The target is an mRNA interferase, or possibly one domain of it, an enzyme of a type that cleaves messenger RNA. The site is a patch of strands and adjoining loops, and the binder is a 92-residue minibinder.

Target sequence: MPKYRRGDIWLTNLDPVVGSEQGKTRPVVIIQNDVANEYSPVVIVAAITTAGGPKEYPTEVRVQAQEGGLKRDSVILLNQIRTIDKRRLIEHWGELTSQTMEKVDEALKISLGLVPI

Starting binder sequence: EEPLYVTVYIVDKNGNEVVVTFPADDTYTGPVVTVDGKEYELVADPRYGQLEVYVADAETGKWVDADAFKELRVAINKDADELVSVSVYRVR

Backbone model:
């Protein structure tokens, strides 16, 4: 069975970091394509934090607690994308729904300047 | 140079204060406290130039409105010249 799939949620150690980079041990979602997920020593992930703040940002996707094994209401930060070694991944929590991943895809395109806001 | 800390004061139904101090850094987890026999997780979010404190039901992970408590107050350990406000999340 494939160990790493796009849309999987993993508890991950993101330290060390610099400045405003999201660090610490937290959940991430794998956004890398599944061919690379199988053969590459690295994965591309987006950091996840608690859902907070009054404002909705086009590069953020809100996710309810329990989806993908998330412990609380959360937000996926498509402006906090990293390539990391697979050894940083600690524990698989689950996977996001296809509906949520559609929102992630759109937010990712916006974050990378591939579509207008 | 001292890290930014937040202190949360929660008044239980008997009028007693539950007091917790923790770092106000952007983490996914925070301390768990018991108020009136139920567990809550406290999280500080310093993003966006404001410090907001969130309370989650420790079992379900869902936000709890600060108005569910008799009183909930938040304080910080230094002048936050770059912070506009320190607040507690409220459901509308």
């Amino acid at each position: 069975m494939p160990k790493y799939r796009r849309g999987d949620i993993w508890l991950t150690n993101l330290d060390p970091v610099v400045g405003s980079e999201q660090g610490k041990t937290r959940p991430v979602v794998i956004i890398q394509n599944d061919v690379a997920n199988e053969y590459s020593p690295v994965v591309i992930v987006a950091a996840i934090t608690t859902a907070g703040g009054p404002k909705e940002y086009p590069t953020e996707v809100r996710v309810q607690a329990q989806e993908g094994g998330l412990k609380r209401d959360s937000v996926i930060l498509l402006n906090q994308i990293r390539t990391i070694d697979k050894r940083r991944l600690i524990e698989h929590w689950g996977e996001l729904t296809s509906q949520t991943m559609e929102k992630v895809d759109e937010a990712l395109k916006i974050s990378l300047g591939l579509v207008p806001i | 140079e001292e890290p930014l800390y937040v202190t949360v004061y929660i008044v239980d139904k008997n009028g007693n204060e539950v007091v917790v101090t923790f770092p106000a850094d952007d983490t996914y987890t925070g301390p768990v406290v018991t108020v009136d026999g139920k567990e809550y997780e406290l999280v500080a979010d310093p993003r966006y130039g404001q410090l907001e404190v969130y309370v989650a039901d420790a079992e379900t992970g869902k936000w709890v409105d600060a108005d569910a408590f008799k009183e909930l107050r938040v304080a910080i350990n230094k002048d936050a010249d770059e912070l506009v406000s320190v607040s507690v999340y409220r459901v509308r």

All structures and binding effects here are computed, not measured, and may be mistaken. Each mutant is compared with the parent sequence, meaning the best design so far.

Once D26T and G61L are adopted, the binder is predicted to bind much more loosely. In the parent, binder Asp26 forms a salt bridge with target Arg26 and hydrogen bonds to target Gln22 and Thr49, while binder Gly61 pairs backbone to backbone with target Asp73. Threonine removes the charge, and leucine may strain a loop shaped around glycine. The mutant has no reliable placement on the target, and either substitution could be responsible.

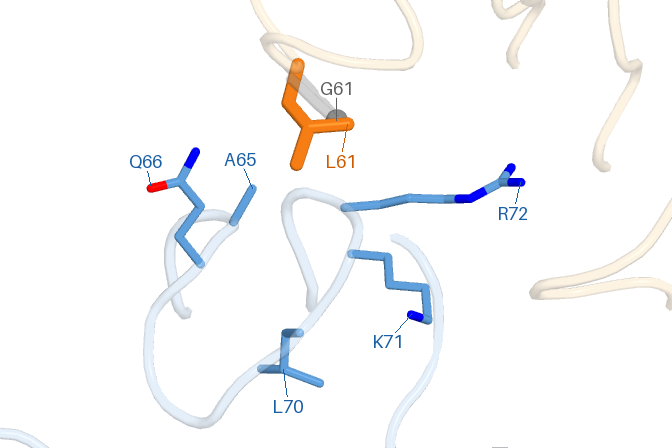
G61L near target Gln66, Leu70 and Lys71, with the old side chain gray, the new one orange and target residues blue. Dashes in these pictures mark polar contacts in a single prediction; the text follows the consensus of the predictions, so the two can differ.

R47G with G61D also gives far worse predicted binding, with no dependable docked structure. Glycine at binder strand position 47 gives up the salt bridge to target Glu60, and aspartate at 61 puts a negative charge near target Asp73. Both mutants lacking Gly61 fare badly, although neither isolates that loss.

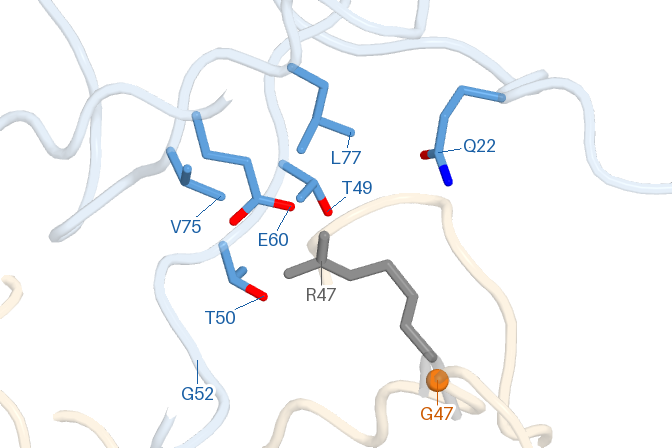
R47G overlaid on the parent's pose, near target Thr49, Glu60 and Leu77.

Following Y28K and V43T, predicted binding is sharply reduced. Binder Tyr28, in a loop, nestles among target residues including Pro27, Ile48, Thr49, Arg72 and Trp93, and hydrogen bonds to target Ser74. Binder Val43 rests against target Thr50. Lysine lacks the flat ring and threonine makes a nonpolar contact more polar, which may be why no convincing complex emerges.

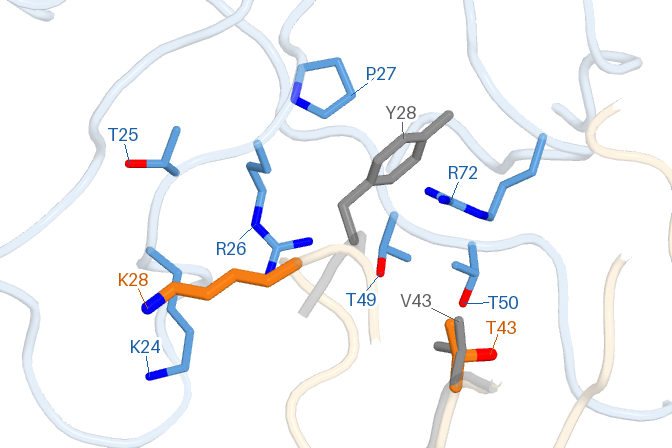
Y28K and V43T overlaid on the parent's pose, near target Arg26, Pro27, Thr50 and Arg72.

For Y28R with T60I, the takeaway is that predicted binding deteriorates severely, and the binder's position is again uncertain. Binder Thr60 hydrogen bonds to target Gln66 through its backbone, which isoleucine could in principle still do. Arginine at 28 is the likelier problem, since it brings positive charge to a pocket bordered by target Arg26, Lys71 and Arg72, but the pair cannot be separated.

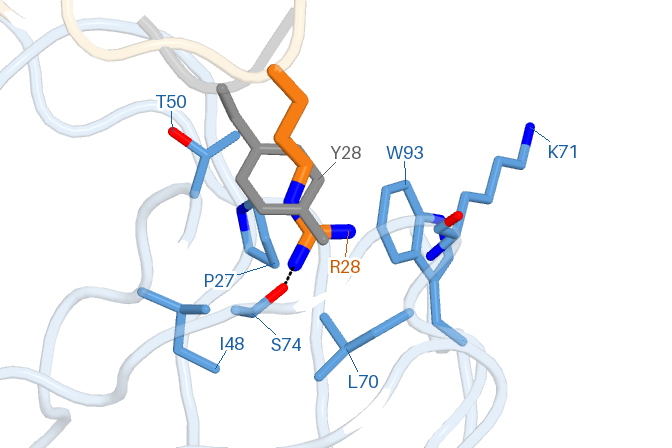
Y28R among target Pro27, Ile48, Lys71, Ser74 and Trp93.

Against the target, the K62R mutant is predicted to perform better than the parent sequence. In this binder loop, lysine lies against target Ala65 and forms a salt bridge with target Asp73. Arginine keeps the bridge and lies along target Gln64 and Asp73 instead, so its broad guanidinium group probably fits the acid better. Binder Tyr54 also gains a hydrogen bond to the backbone of target Gly52. K62R is carried forward.

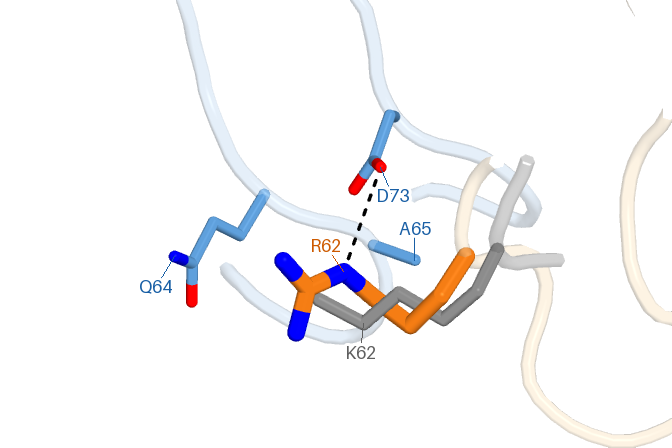
K62R beside target Gln64, Ala65 and Asp73.

The model estimates that V18I with R62K diminishes binding. Neither valine nor isoleucine at binder strand position 18 makes lasting contact with the target. Lysine at 62 returns to target Ala65, keeping the salt bridge but losing arginine's packing. This reversal plausibly explains the drop, though an indirect effect of Ile18 remains possible.

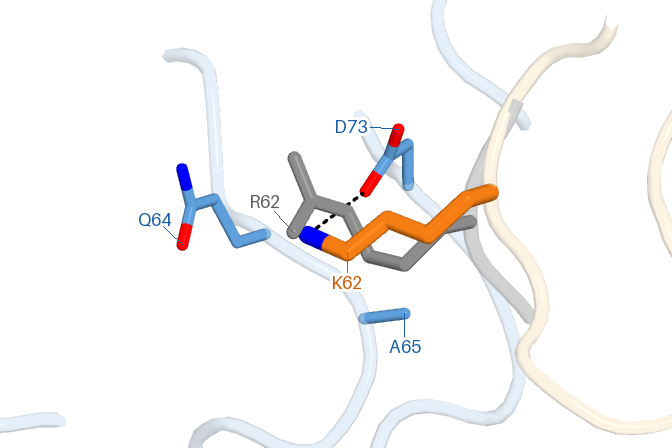
R62K beside target Gln64, Ala65 and Asp73.

With Y28D in place, the binder is expected to hold the target more loosely. Aspartate finds a salt bridge with target Arg26 and hydrogen bonds with target Thr50, but abandons the tyrosine's contacts with target Pro27, Lys71, Arg72, Ser74 and Trp93. A complementary charge apparently cannot replace a ring that fills the pocket.

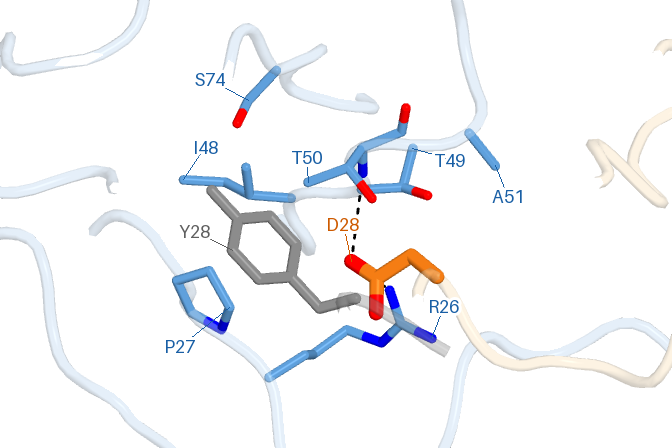
Y28D near target Arg26, Pro27, Thr49 and Thr50.

R62E makes the binder far worse in the prediction, leaving it without a credible bound arrangement. Glutamate puts a negative charge where arginine paired with target Asp73, presumably turning attraction into repulsion. The order at binder position 62 is thus arginine, then lysine, with glutamate well behind.

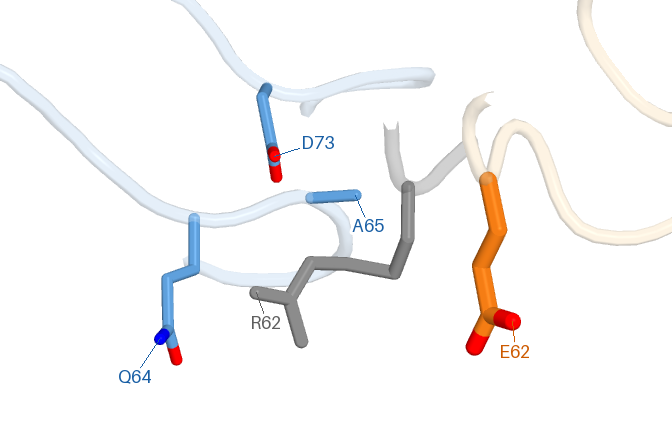
R62E beside target Gln64, Ala65 and Asp73.

Following R47H, predicted binding is essentially unaltered. The binder loses its salt bridge to target Glu60, and histidine makes no persistent contact in its place. That bridge seems to contribute little in this parent, so its loss alone is unlikely to explain the earlier result for R47G with G61D. Arg47 stays.

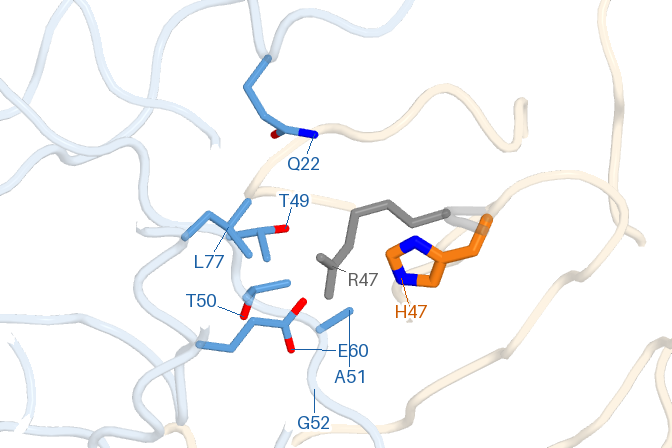
R47H near target Thr49, Ala51, Glu60 and Leu77.

The takeaway for P46K with Y54Q is that predicted binding improves greatly. Binder strand position 46 has no stable target contact as either proline or lysine. On the neighboring strand, Gln54 keeps the tyrosine's contact with target Ala51 and its hydrogen bond to the Gly52 backbone, but loses the one to Gly53. Binder Tyr28 also loses its backbone bond to target Arg72. These contacts do not explain the gain. Removing proline might relax the strand, but neither substitution is tested alone. Both enter the parent sequence.

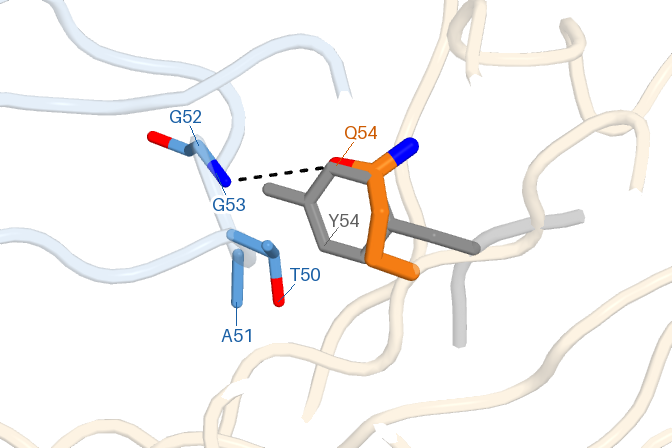
Y54Q beside target Thr50, Ala51, Gly52 and Gly53.

The R47F mutant is predicted to perform worse than this new parent. Binder Arg47 now hydrogen bonds to the backbone of target Ala51 and touches target Leu77, besides pairing with Glu60. Phenylalanine lies against target Ala51, Gly52, Tyr57, Glu60 and Leu77 but can make neither polar interaction. Binder Asp45 gains a salt bridge to target Arg26, while binder Tyr28 loses some packing. Arginine's polar contacts seem to matter more now than when histidine was tried.

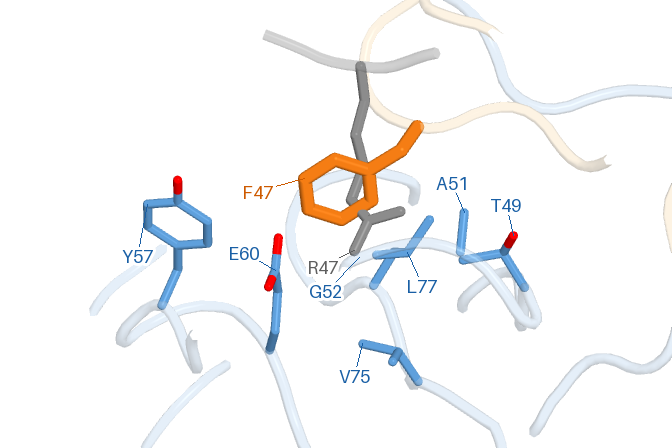
R47F among target Ala51, Gly52, Tyr57, Glu60 and Leu77.

The model estimates that R47Y with R62K greatly diminishes binding. Binder Tyr47 hydrogen bonds to target Glu60, but the salt bridge and the bond to the target Ala51 backbone are gone. Binder Lys62 keeps its bridge to target Asp73 and hydrogen bonds to Gln64, without arginine's packing. The two losses probably add up, and new contacts from binder Asp45 and Lys46 do not offset them.

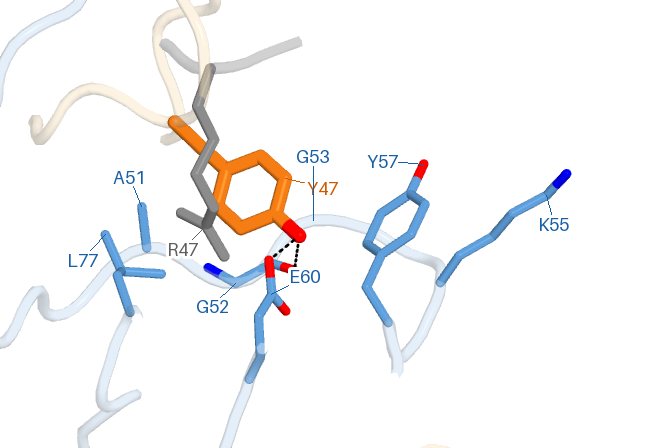
R47Y among target Ala51, Gly52, Gly53 and Glu60.

Once E52Y is introduced, the binder is predicted to bind about as before. Binder Glu52, on a strand, only grazes target Ala51, Gly53 and Pro54, and tyrosine settles against Gly53. Exchanging one light contact for another seems to matter little, and Glu52 is retained.

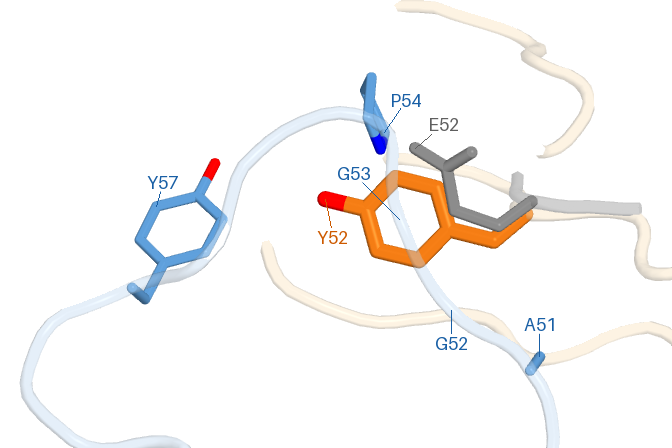
E52Y beside target Ala51, Gly53 and Pro54.

D26Q with Y48Q makes the binder better in the prediction. In this parent, binder loop position 26 holds target Arg26 only through its backbone, and glutamine preserves that bond. Binder Gln48 keeps the tyrosine's contact with target Tyr57 and its hydrogen bond to Glu60, while releasing Asn79. Meanwhile, binder Asp45 gains a salt bridge to target Arg26 and a hydrogen bond to the Thr50 backbone. The benefit may come from this rearrangement, though it cannot be assigned to either substitution. Both are carried forward.

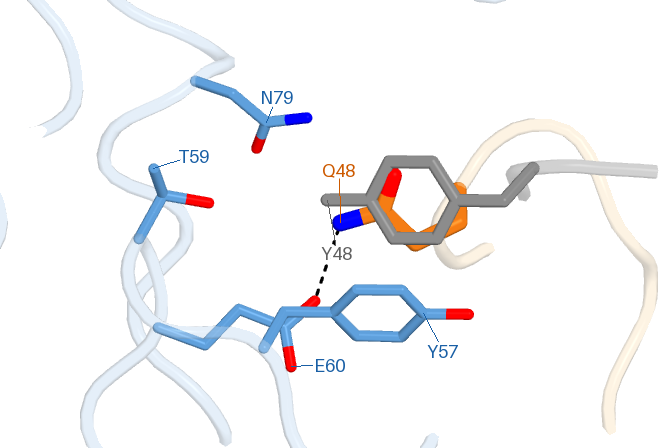
Y48Q near target Tyr57, Glu60 and Asn79.

Following K46E and R47Y, predicted binding is reduced. In the updated parent, binder Lys46 hydrogen bonds to the backbones of target Gly19 and Glu21. Binder Arg47 does the same with target Gly53 and Lys55 while pairing with Glu60, despite lying near target Arg62. Glu46 trades the lysine's side-chain bonds for a salt bridge to target Lys24, and Tyr47 hydrogen bonds only to Glu60. Long, positive donors appear better suited to these loop carbonyls.

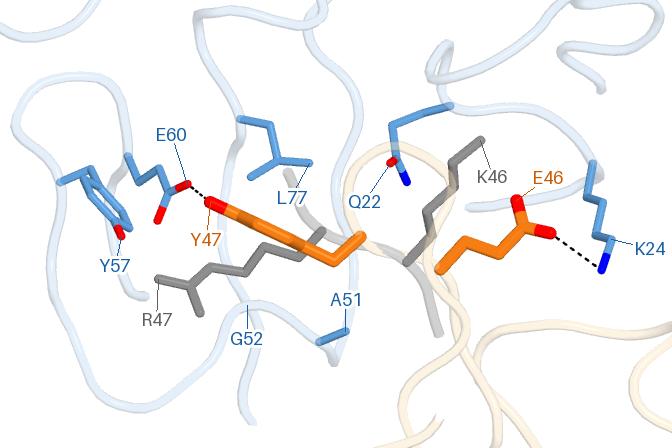
R47Y and K46E near target Gln22, Lys24, Ala51 and Glu60.

For E52Q with L83V, the takeaway is that predicted binding deteriorates. Binder Glu52 now hydrogen bonds to the backbones of target Gly52 and Gly53, whereas glutamine keeps only the contact with Ala51. Binder loop position 83 has no consistent target contact either way. The lost bonds are a plausible cause, since Glu52 is more engaged than when tyrosine replaced it, but Val83 could act indirectly.

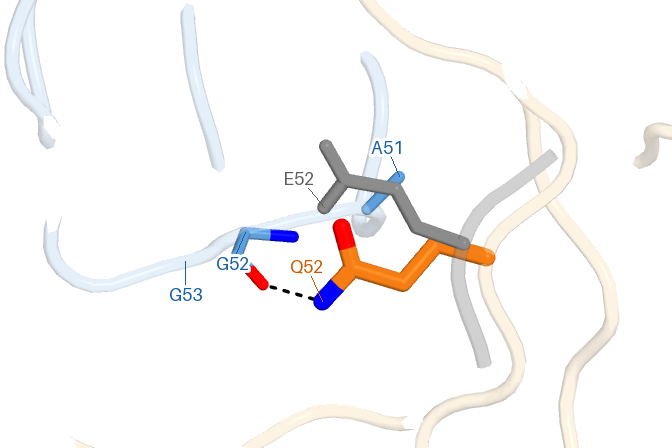
E52Q beside target Ala51, Gly52 and Gly53.

Against the target, the mutant with R47Y and Q48Y is predicted to perform far worse than the parent sequence. Binder Tyr47 again gives up the salt bridge and the bonds to the target backbone. Binder Tyr48 hydrogen bonds to target Asn79 but leaves Tyr57 and Glu60, and binder Asp45 loses its packing against target Thr49 and Thr50. The adjacent rings may disturb this whole stretch.

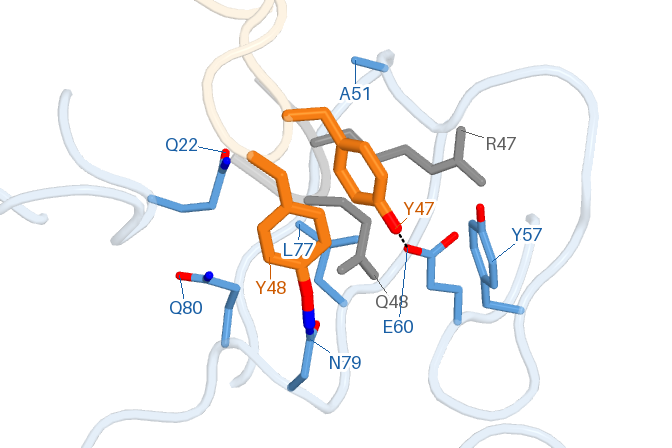
R47Y and Q48Y near target Tyr57, Glu60, Leu77 and Asn79.

The best design overall carries D26Q, P46K, Y48Q, Y54Q and K62R. It is predicted to bind far better than the starting design, with a confidently modelled interface.

Final binder sequence: EEPLYVTVYIVDKNGNEVVVTFPADQTYTGPVVTVDGKEYELVADKRQGQLEVQVADAETGRWVDADAFKELRVAINKDADELVSVSVYRVR

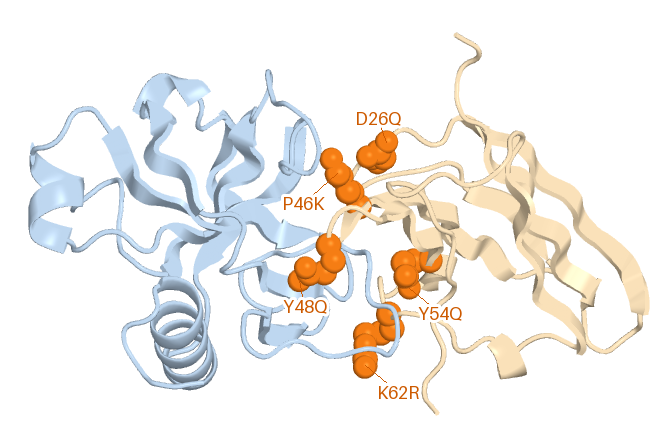
The final complex, with the target pale blue, the binder pale orange and the side chains that differ from the start as orange spheres.

For this target, the predictions favor tyrosine at binder position 28, seated against target Pro27, Arg72 and Trp93 and hydrogen bonded to Ser74. They favor arginine at binder 62 opposite target Asp73, with Gly61 preserved beside it. Along the binder's strand, they favor Lys46 and Arg47 as donors to the target's loop backbones, with Arg47 also pairing with target Glu60. Binder Asp45 meets target Arg26, binder Glu41 meets target Arg72, and binder Trp63 covers target Thr50 and Asp73 through Val75, though none of these binder residues is varied. Glutamines at binder 26, 48 and 54 and glutamate at 52 suit the final interface, but their support, like that for Lys46 and Gly61, comes from paired substitutions. The predictions argue against charged replacements for Tyr28, an acid at 62, and phenylalanine or tyrosine at 47.